Questions at an Antibody Interface on a TetR-Family Regulator

How do you hold an arginine that stands on the face of a helix, long, flexible and positively charged? One such arginine lies within the site studied here, with acidic neighbours, a run of small apolar residues further along, and a loop rich in aspartate beyond. The target is a TetR-family transcriptional regulator from Hyphomicrobiales, possibly a single domain of it; proteins of this family typically bind DNA. The binder is an antibody Fv, a VH paired with a VL.

Target sequence: MGRHSLRERFIESGVMTLHQRGFFGVGVREICAEANAPQGSFINHFGSKEAFAVAVLDRYFERTEAIIAATLGDDTRTAMDRLTAYFDVITDALAGAGWRHGCMISNMSLEAAEHSDLIRGRLEQIFASLTQHFSAGIRAAQAAGSVRADLDPDELADVLLSSWHGAMLRMKVERSSKAIDRFKRVMLSTLLIPPASEPAPNPGHA

Starting antibody: VH: EVQLQQSGPELVKPGASVKMSCKASGYTFTSNYINWVKQSHGKSLEWIGRIDPENGYTFYNQKFKGKATLTVDKSSRTAHMELRSLTSADSALYFCVRIRLKRGKYEDYWGQGTTVTVSS VL: DILLTQSPAILSVSPGERVSFSCRASQSVLPLLHWYQQRTNGSPRLVIKYTRRLESGIPSRFSGSGSGTDFTLSINSVESEDIADYYCQQVFEFPWTFGGGTKLEIK

The two are predicted to dock like this:
């Protein structure tokens, strides 16, 4: 058994266990048992549970990036449809999981950011990447006239993502789609939509 | 232009090992995973695993752990796969595949394949 | 492992006819499914990525649809150059897996 093979078993096990049970909800001994791997090898591969958590976050984020490519990257859709598709695809996955577990990125942010600079630093990079993708999508939708153009797209992206992660947080507690449905109706169908026209200003005497 | 040039056909005896190569050109070798795919007798395709050329880290399909070993040589921009303890079931066409996923875009490039024939 | 079942094993059609290839996954793979064409003695060639996106250089007579567990590749008006084996591949979770293939023949 090569050193590389054991590392991947640990990471595969970690994606499942950390997503379901969180960083503090599972110990190194249990991670090793789930991976069917010797406990002595864990420190050799990762050095710490925190470094392991970062590797697990990276693996989890690979799927998120694939979803981004399939939705926000889909140039056969209108700009607004790209944004909607991202949330719809993830909603289908959440429904299939019984409205449980949510998103490892937001879960880890709440649980571990105060306890590990290493995890916090990686999460900061992941959020920056997410904001960049959504800001580009929002800019395209503003240019197409389907998203309000009077607000900064970076700020809209941050608020949209924060609201989405908050909706998933409530979904986990409520074990239902209600918070997700509300997010889609309020954010995507009203708040992002260009405001109704205002009466034309008086022509100046100029 | 991206190219993956694979080594030529191999005729080997049962129980032996074989090592094939996949030489990359036309892109930054360390920027993308090299994946390996087995195609049995004109039919099913199976993902064997992948290797990160930057650090040599591998990820294997469980079915191929102990059978396949993936390595890279950065200086020659070449990926290698070694198959051990060959049986007739290992007779197949083996592809290396460069996969790029960046900025919402997915691209792949396939080598031409290396035929391995395990013959008594 | 996620099993992809392609049906039928062989499609035999006349030139100009519409043909559809079926791929069914043992569990949801979201839209994370690709379609490949492989001509005799050739390497697999990406045709459709992420269920519905046509790969650059592929004729517009090819299209993809579906979601979750049921996916379809279609050729609107089959041409002789389309004679090949067609494979679906899921990229939702490791190990990535392929369907068993469907052979397209022209009568």
């Amino acid at each position: 058994m090569g050193r590389h093979s054991l590392r991947e078993r640990f990471i595969e096990s970690g994606v499942m266990t950390l997503h379901q049970r969180g960083f503090f909800g599972v110990g190194v001994r249990e991670i090793c048992a789930e991976a069917n791997a010797p406990q002595g090898s864990f420190i050799n591969h990762f050095g710490s549970k925190e470094a392991f958590a970062v590797a697990v976050l990276d693996r989890y984020f690979e799927r998120t990036e694939a979803i981004i490519a399939a939705t926000l990257g889909d140039d056969t859709r209108t700009a607004m449809d790209r944004l909607t598709a991202y949330f719809d695809v993830i909603t289908d996955a959440l429904a299939g999981a019984g409205w449980r577990h949510g998103c490892m990125i937001s879960n880890m942010s709440l649980e571990a950011a105060e306890h590990s600079d290493l995890i916090r630093g990686r999460l900061e990079q992941i959020f920056a990447s997410l904001t960049q993708h959504f800001s580009a999508g929002i800019r395209a939708a503003q240019a197409a006239g389907s998203v309000r153009a009077d607000l900064d797209p970076d700020e809209l992206a941050d608020v949209l993502l924060s609201s989405w992660h908050g909706a998933m947080l409530r979904m986990k507690v409520e074990r239902s789609s209600k918070a997700i449905d509300r997010f889609k109706r309020v954010m995507l169908s009203t708040l992002l939509i260009p405001p109704a026209s205002e009466p034309a200003p008086n022509p100046g005497h100029a | 232009e991206v190219q993956l040039q694979q080594s030529g056909p191999e005729l080997v005896k049962p129980g032996a090992s074989v090592k094939m190569s996949c030489k990359a050109s036309g892109y930054t070798f360390t920027s993308n995973y090299i994946n390996w795919v087995k195609q049995s007798h004109g039919k099913s395709l199976e993902w064997i695993g992948r290797i990160d050329p930057e650090n040599g880290y591998t990820f294997y399909n469980q079915k191929f752990k102990g059978k396949a070993t993936l390595t890279v040589d950065k200086s020659s921009r070449t990926a290698h796969m070694e198959l051990r303890s060959l049986t007739s079931a290992d007779s197949a066409l083996y592809f290396c595949v460069r996969i790029r996923l960046k900025r919402g875009k997915y691209e792949d490039y396939w080598g031409q394949g290396t035929t391995v024939t395990v013959s008594s | 492992d996620i099993l992809l079942t392609q049906s039928p094993a062989i499609l035999s059609v006349s030139p100009g006819e519409r043909v559809s290839f079926s791929c069914r996954a043992s569990q949801s793979v979201l839209p994370l499914l690709h379609w490949y064409q492989q001509r005799t003695n050739g390497s697999p060639r990406l045709v459709i990525k992420y269920t519905r996106r046509l790969e650059s250089g592929i004729p517009s007579r090819f299209s993809g649809s579906g979601s979750g567990t049921d996916f379809t590749l279609s050729i609107n008006s089959v041409e002789s150059e389309d004679i090949a084996d067609y494979y679906c591949q899921q990229v939702f979770e490791f190990p990535w897996t392929f369907g068993g293939g469907t052979k397209l023949e022209i009568k």

Residues are numbered sequentially along each chain. The arginine is the target's R63, which meets VL F92 and E93. Structures and outcomes alike are computed: each verdict on binding rests on a modelled estimate of the interface, never on a laboratory measurement. Each mutant is compared with the incumbent, the best design so far, which at first is the starting antibody.

Problem: VH R50, in CDR-H2, forms a salt bridge with the target's E62 while sitting near the like-charged R59. Does the VH R50W mutant lose predicted affinity for the target?

Solution: Yes, predicted affinity is lost, and by a large margin. The incumbent stays. The model finds no dependable placement for the mutant, so W50 has no contacts to read. A likely reason is that tryptophan, though large, carries no charge to answer E62.

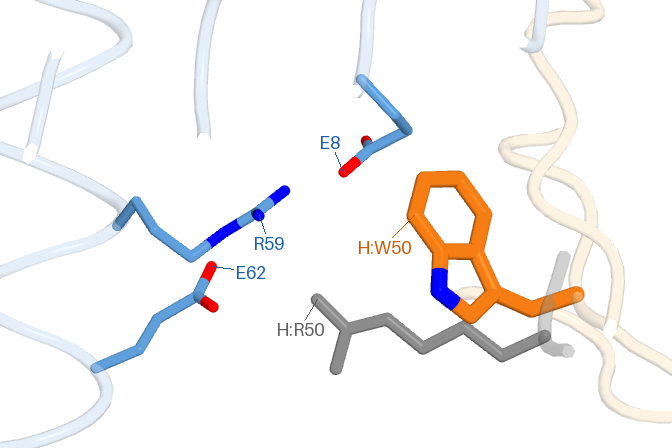
VH R50W beside the target's E8, R59 and E62, with the old side chain in gray, the new one in orange and the target's residues in blue. In every panel, a dashed line is a polar contact in that particular model; the discussion ignores those that don't recur across predictions.

Problem: VL F92, in CDR-L3, lies against the target's R63 and also hydrogen-bonds to it through its own backbone. Label the VL F92D mutant as gain, loss or neutral with respect to predicted binding.

Solution: Loss, a plain one by prediction, and the incumbent is kept. D92 does make a salt bridge with R63, but VL L30 lets go of A93 and VL L32 of I67. Perhaps the new charge adds little where VL E93 already pairs with R63, and doesn't repay the lost aromatic ring.

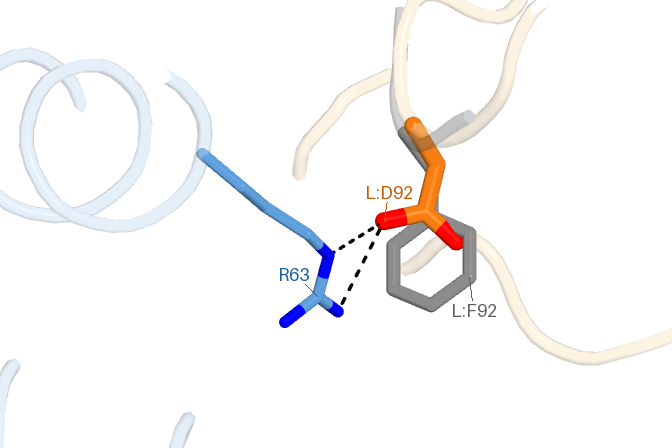
VL F92D and the target's R63.

Problem: VL F94, also in CDR-L3, only grazes the target's R59 and E62. Would you be so kind as to say whether the VL F94G mutant is predicted to bind more tightly or more loosely than the incumbent?

Solution: Far more loosely, the prediction says, and the substitution is dropped. No reliable arrangement of the complex emerges. The slight contacts of F94 don't account for so large a drop; one possibility is that glycine, with no side chain, leaves the loop too flexible.

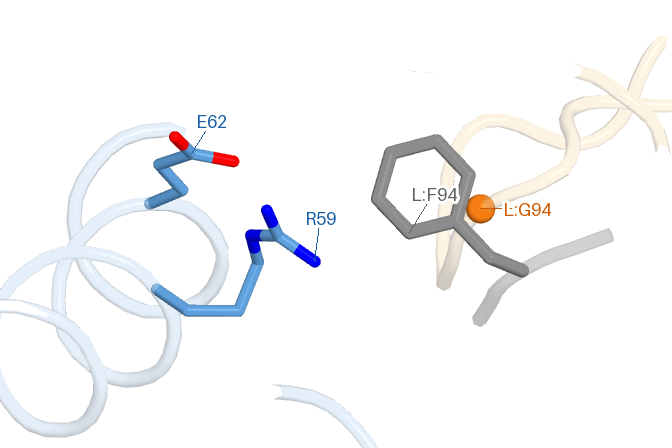
VL F94G near the target's R59 and E62.

Problem: VL Y50, in CDR-L2, rests on the target's A69 and A70, two small apolar residues on a helix. If you tried VL Y50E, what outcome for binding would you anticipate?

Solution: A steep decline is predicted, so Y50 remains in the incumbent. The modelled complex no longer holds a trustworthy pose. Glutamate gives up the aromatic ring and sets a charge before alanines that can't answer it, which probably explains the loss.

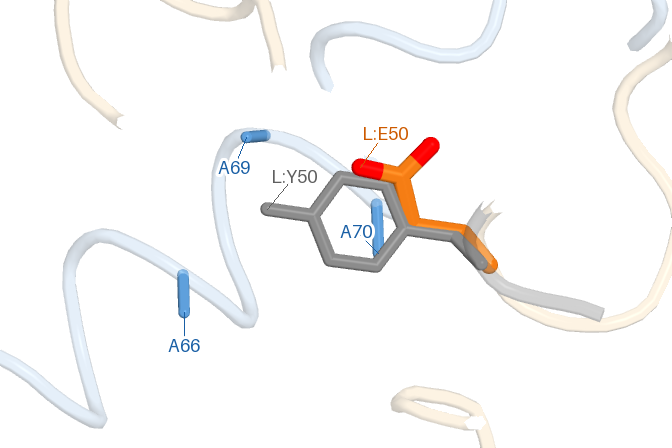
VL Y50E facing the target's A66, A69 and A70.

Problem: Return to VL F92, with its ring against the target's R63 and its backbone hydrogen bond to the same residue. Does the VL F92M mutant, which swaps the ring for a flexible apolar chain, lose predicted affinity?

Solution: Yes, some predicted affinity is lost, and the incumbent is unchanged. M92 still lies against R63, but the backbone hydrogen bond is gone. Elsewhere VL L30 loses A93 and VL R52 loses its salt bridge with D74. Methionine is apolar but not aromatic, so the flat ring itself may matter here.

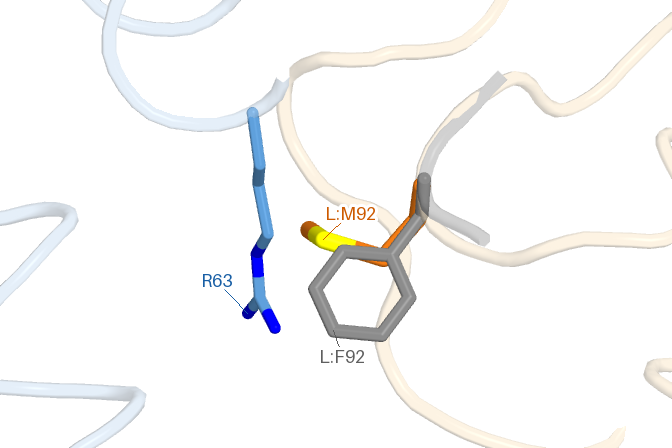
VL F92M against the target's R63.

Problem: VH Y57, in CDR-H2, leans on the target's H4 and R7, near the start of the target chain. Label the VH Y57N mutant as gain, loss or neutral for predicted binding.

Solution: Neutral: the prediction is about level, and the incumbent keeps its tyrosine. N57 forms a hydrogen bond to H4 in place of the broader contact. A small polar side chain seems able to stand in for the ring at this spot.

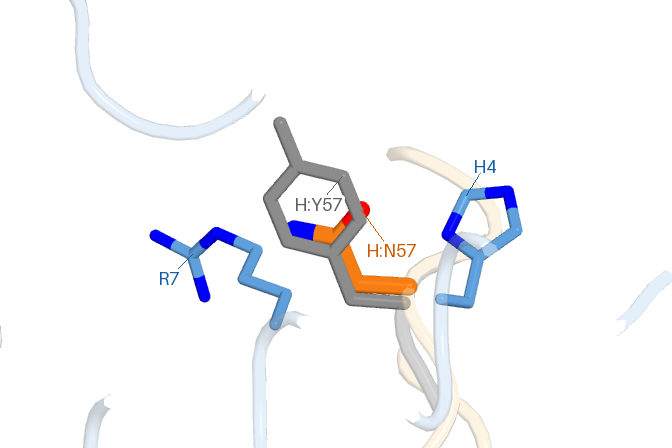
VH Y57N with the target's H4 and R7.

Problem: VL Y50 again covers the target's A69 and A70. Would you kindly say whether the VL Y50I mutant, apolar but without a ring, is predicted to bind more tightly or more loosely than the incumbent?

Solution: Much more loosely, by prediction, and Y50 stays. Once more the model can't place the antibody with confidence. Since isoleucine brings no charge, charge alone can't be what this position rejects; the size and aromatic character of tyrosine are the likelier need.

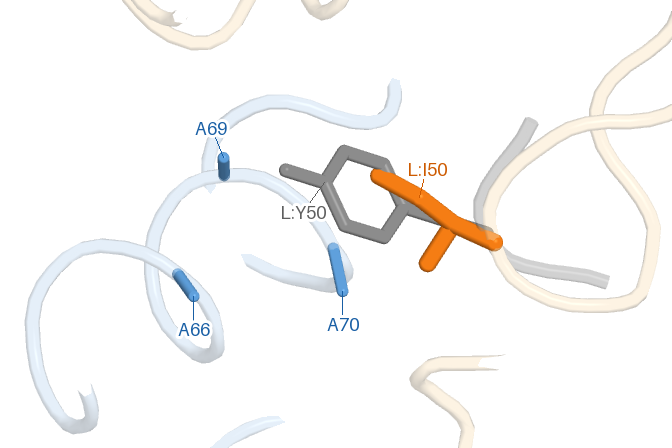
VL Y50I over the target's A66, A69 and A70.

Problem: VH Y57 still leans on the target's H4 and R7. If you tried VH Y57Q, a longer amide than asparagine, what outcome would you anticipate?

Solution: Essentially no change is predicted, and the incumbent stands. Q57 merely skims H4 and R7. That so much contact can go at so little predicted cost suggests that Y57 contributes modestly, and that a polar amide is tolerated.

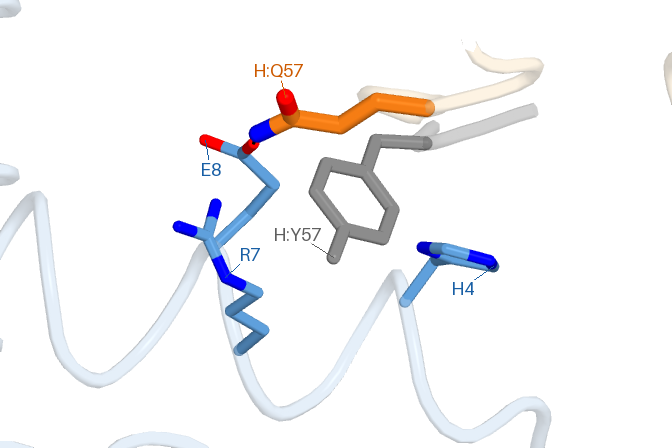
VH Y57Q beside the target's H4, R7 and E8.

Problem: VH G104, in CDR-H3, has no side chain and just reaches the target's A69 and G73. Does the VH G104R mutant lose predicted affinity for the target?

Solution: No, it gains predicted affinity, clearly though not hugely, and becomes the new incumbent. R104 lies along I68, L72 and G73 and hydrogen-bonds to H133. The probable reason is reach: a long side chain with a polar end can cover apolar surface and still find a polar partner.

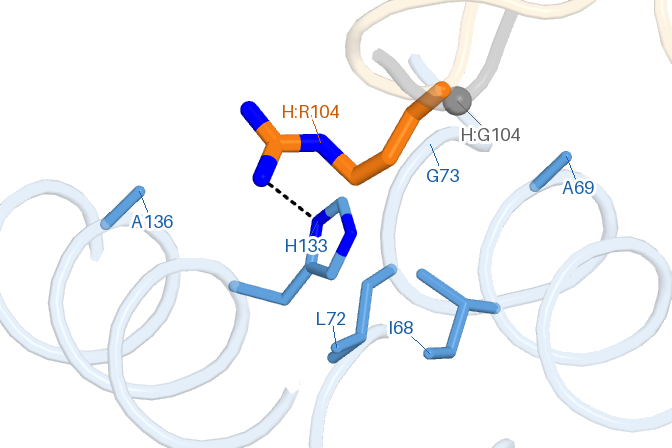
VH G104R among the target's I68, A69, L72, G73, H133 and A136.

Problem: VL R52, in CDR-L2, forms a salt bridge with the target's D74, hydrogen-bonds to T76, and rests against R77 despite the like charge. Label the VL R52A mutant as gain, loss or neutral for predicted binding.

Solution: Loss, and a large one in the prediction. The incumbent, now carrying VH G104R, is retained. No credible pose survives. Alanine is short and uncharged, so it can replace neither the salt bridge nor the hydrogen bond, which fits the result.

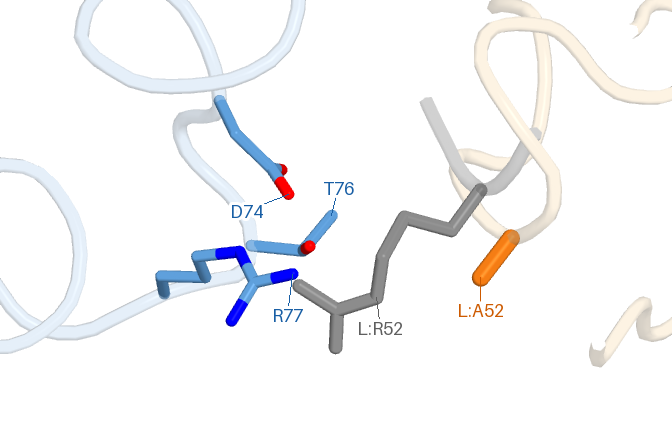
VL R52A at the target's D74, T76 and R77.

Problem: VH Y33, in CDR-H1, makes only slight contact with the target's E62. Would you be so kind as to say whether the VH Y33H mutant is predicted to bind more tightly or more loosely than the incumbent?

Solution: More tightly, according to the prediction, and VH Y33H joins VH G104R in the incumbent. Yet H33 makes no lasting contact with the target, and no other contact changes to explain the gain. The cause is best left open.

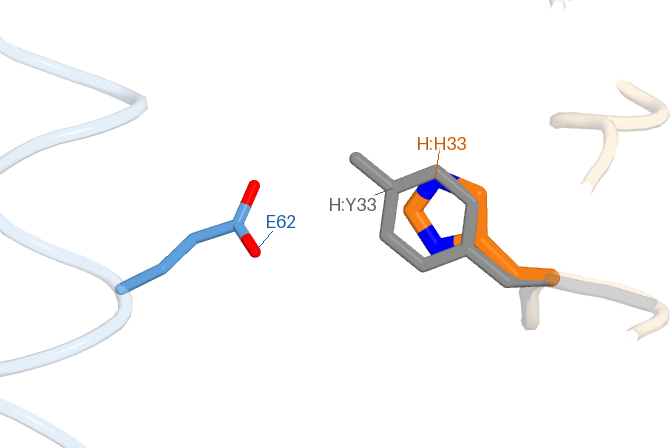
VH Y33H near the target's E62.

Problem: VL F92 keeps its ring on the target's R63 and its backbone hydrogen bond there. If you tried VL F92R, what outcome would you anticipate?

Solution: A large decline is predicted, and the incumbent holds. R92 hardly meets R63, while VH R104 loses its hydrogen bond to H133 and VL L30 loses I67 and V89. Two arginines face to face repel, a plausible cause on top of the missing ring.

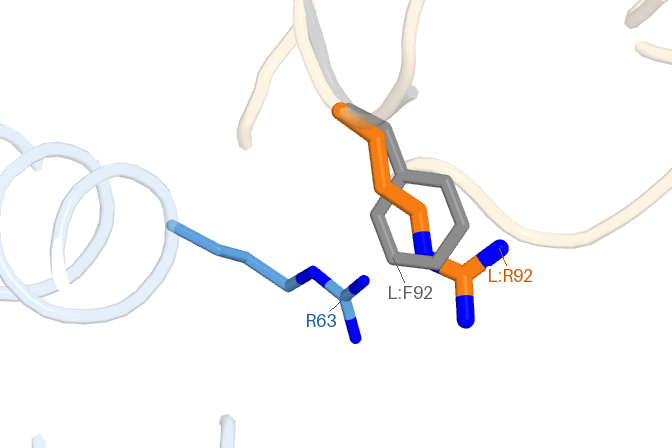
VL F92R opposite the target's R63.

Problem: VH Y57 sits as before on the target's H4 and R7. Does the VH Y57T mutant, with a side chain both short and polar, lose predicted affinity?

Solution: Yes, predicted affinity falls, though not drastically, and Y57 is kept. T57 finds no steady partner. VH F59 loses E12, VH R104 loses A69, and VH K65 moves off the like-charged R9, while VL E93 gains a salt bridge with R63. Threonine may simply be too short, and it lacks the amide of the substitutions tolerated here.

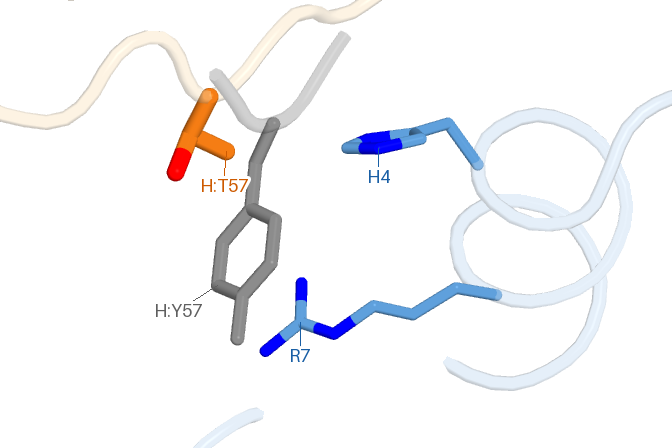
VH Y57T by the target's H4 and R7.

Problem: VL R53, in CDR-L2, hydrogen-bonds through its side chain to the backbone of the target's A69 and G73, and lies against G73 and D74. Label the VL R53Q mutant as gain, loss or neutral for predicted binding.

Solution: Gain, a plain one by prediction, so VL R53Q enters the incumbent beside VH Y33H and VH G104R. Q53 hydrogen-bonds to the backbone of A69 and A70 and stays against D74. VH K105 now hydrogen-bonds to the backbone of G73 and forms a salt bridge with D75. In exchange, VH R104 gives up A69 and G73, and VL P31 gives up A70. Neutral glutamine can still hydrogen-bond, and removing a positive charge may make room for K105.

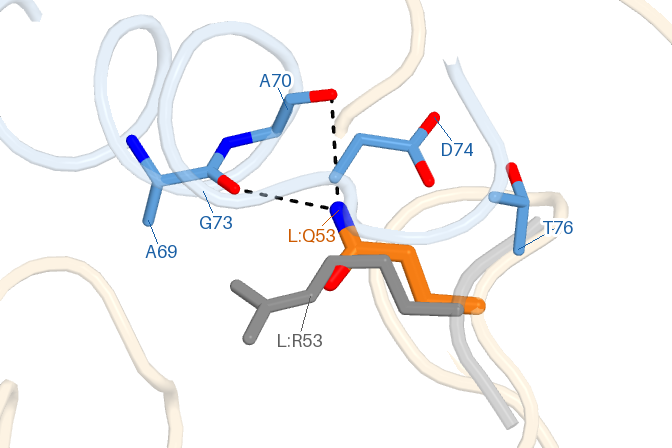
VL R53Q around the target's A69, A70, G73, D74 and T76.

Problem: VL R52 holds the target's D74 by a salt bridge and T76 by a hydrogen bond, and rests against R77. Would you kindly say whether the VL R52N mutant is predicted to bind more tightly or more loosely than the incumbent?

Solution: More loosely, the prediction says, and R52 remains. N52 scarcely meets D74 or R77, although VH L101 gains contact with A69. Asparagine is polar but short and uncharged, so it probably can't replace arginine's hold on the aspartate.

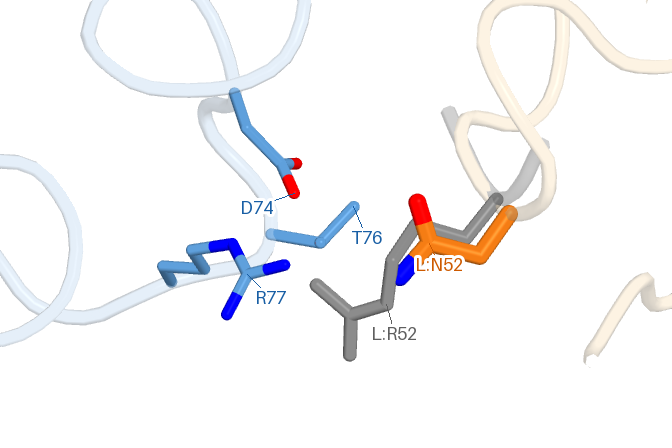
VL R52N at the target's D74, T76 and R77.

Problem: VH Y57 leans on the target's H4 and R7 in the present incumbent too. If you tried VH Y57N again, now on this altered background, what outcome would you anticipate?

Solution: Essentially no change is predicted, as before, and the incumbent keeps Y57. This time N57 only brushes R7, without the earlier hydrogen bond to H4. That bond is therefore unlikely to be what makes asparagine acceptable.

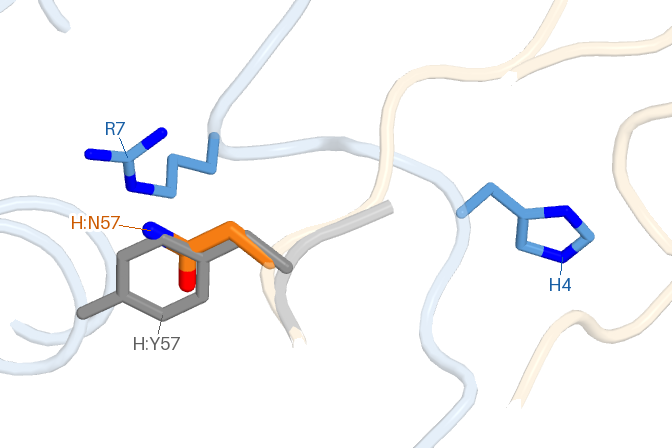
VH Y57N, on the later background, with the target's H4 and R7.

Problem: VL Q53 hydrogen-bonds to the backbone of the target's A69 and A70 and touches D74. Does the VL Q53K mutant, which restores a positive charge, lose predicted affinity?

Solution: Yes, predicted affinity is lost, to a plain degree, and Q53 stays. K53 takes up a salt bridge with D75, but VH K105 loses its own, along with its hydrogen bond to the backbone of G73. VH R104 regains G73. The two lysines appear to compete for one acidic partner, so little is won and Q53's hydrogen bonds are lost.

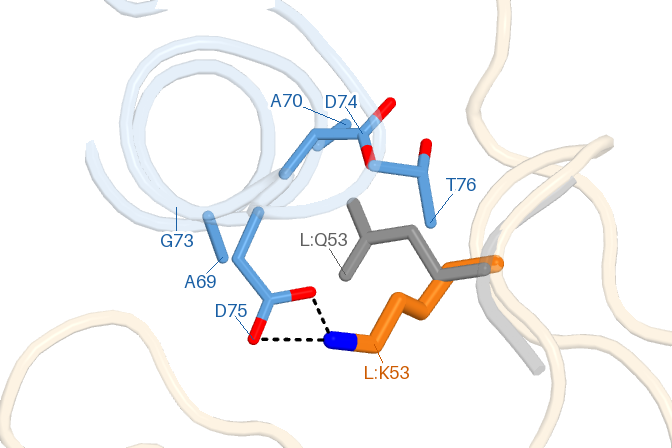
VL Q53K among the target's A69, A70, G73, D74, D75 and T76.

The overall best is therefore the incumbent with VH Y33H, VH G104R and VL R53Q, predicted to bind far better than the starting antibody. Whether it truly binds is unknown.

Final antibody: VH: EVQLQQSGPELVKPGASVKMSCKASGYTFTSNHINWVKQSHGKSLEWIGRIDPENGYTFYNQKFKGKATLTVDKSSRTAHMELRSLTSADSALYFCVRIRLKRRKYEDYWGQGTTVTVSS VL: DILLTQSPAILSVSPGERVSFSCRASQSVLPLLHWYQQRTNGSPRLVIKYTRQLESGIPSRFSGSGSGTDFTLSINSVESEDIADYYCQQVFEFPWTFGGGTKLEIK

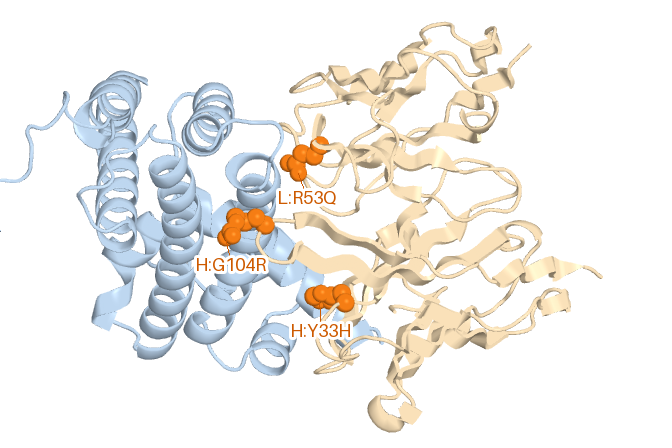
The whole final complex, with the target in pale blue, the binder in pale orange and the side chains that differ from the start as orange spheres.

What, then, does this target want from a binder? Along the helix, the predictions favor an aromatic side chain at VL F92 against R63: an acid, a flexible apolar chain and a second arginine all fare worse. They favor tyrosine at VL Y50 over A69 and A70, where both a charge and a smaller apolar residue fail badly. Keeping VL F94 is also favored, though its contacts don't fully show why.

Charge needs equal care. The predictions favor arginine at VH R50, facing E62, and at VL R52, facing D74; the uncharged replacements tried there all lose. At VL 53, neutral glutamine is favored over arginine or lysine, perhaps because it leaves D75 to VH K105. At VH 104, a long side chain able to cover I68 and L72 and reach H133 is favored over glycine.

Some positions are more forgiving. VH Y57 accepts asparagine or glutamine at little predicted cost, but not threonine. Histidine is favored at VH 33 for reasons the contacts don't reveal. Above all, the predictions advise against setting a charge before the alanines, a positive charge before R63, or a short uncharged side chain where an aspartate waits for a partner.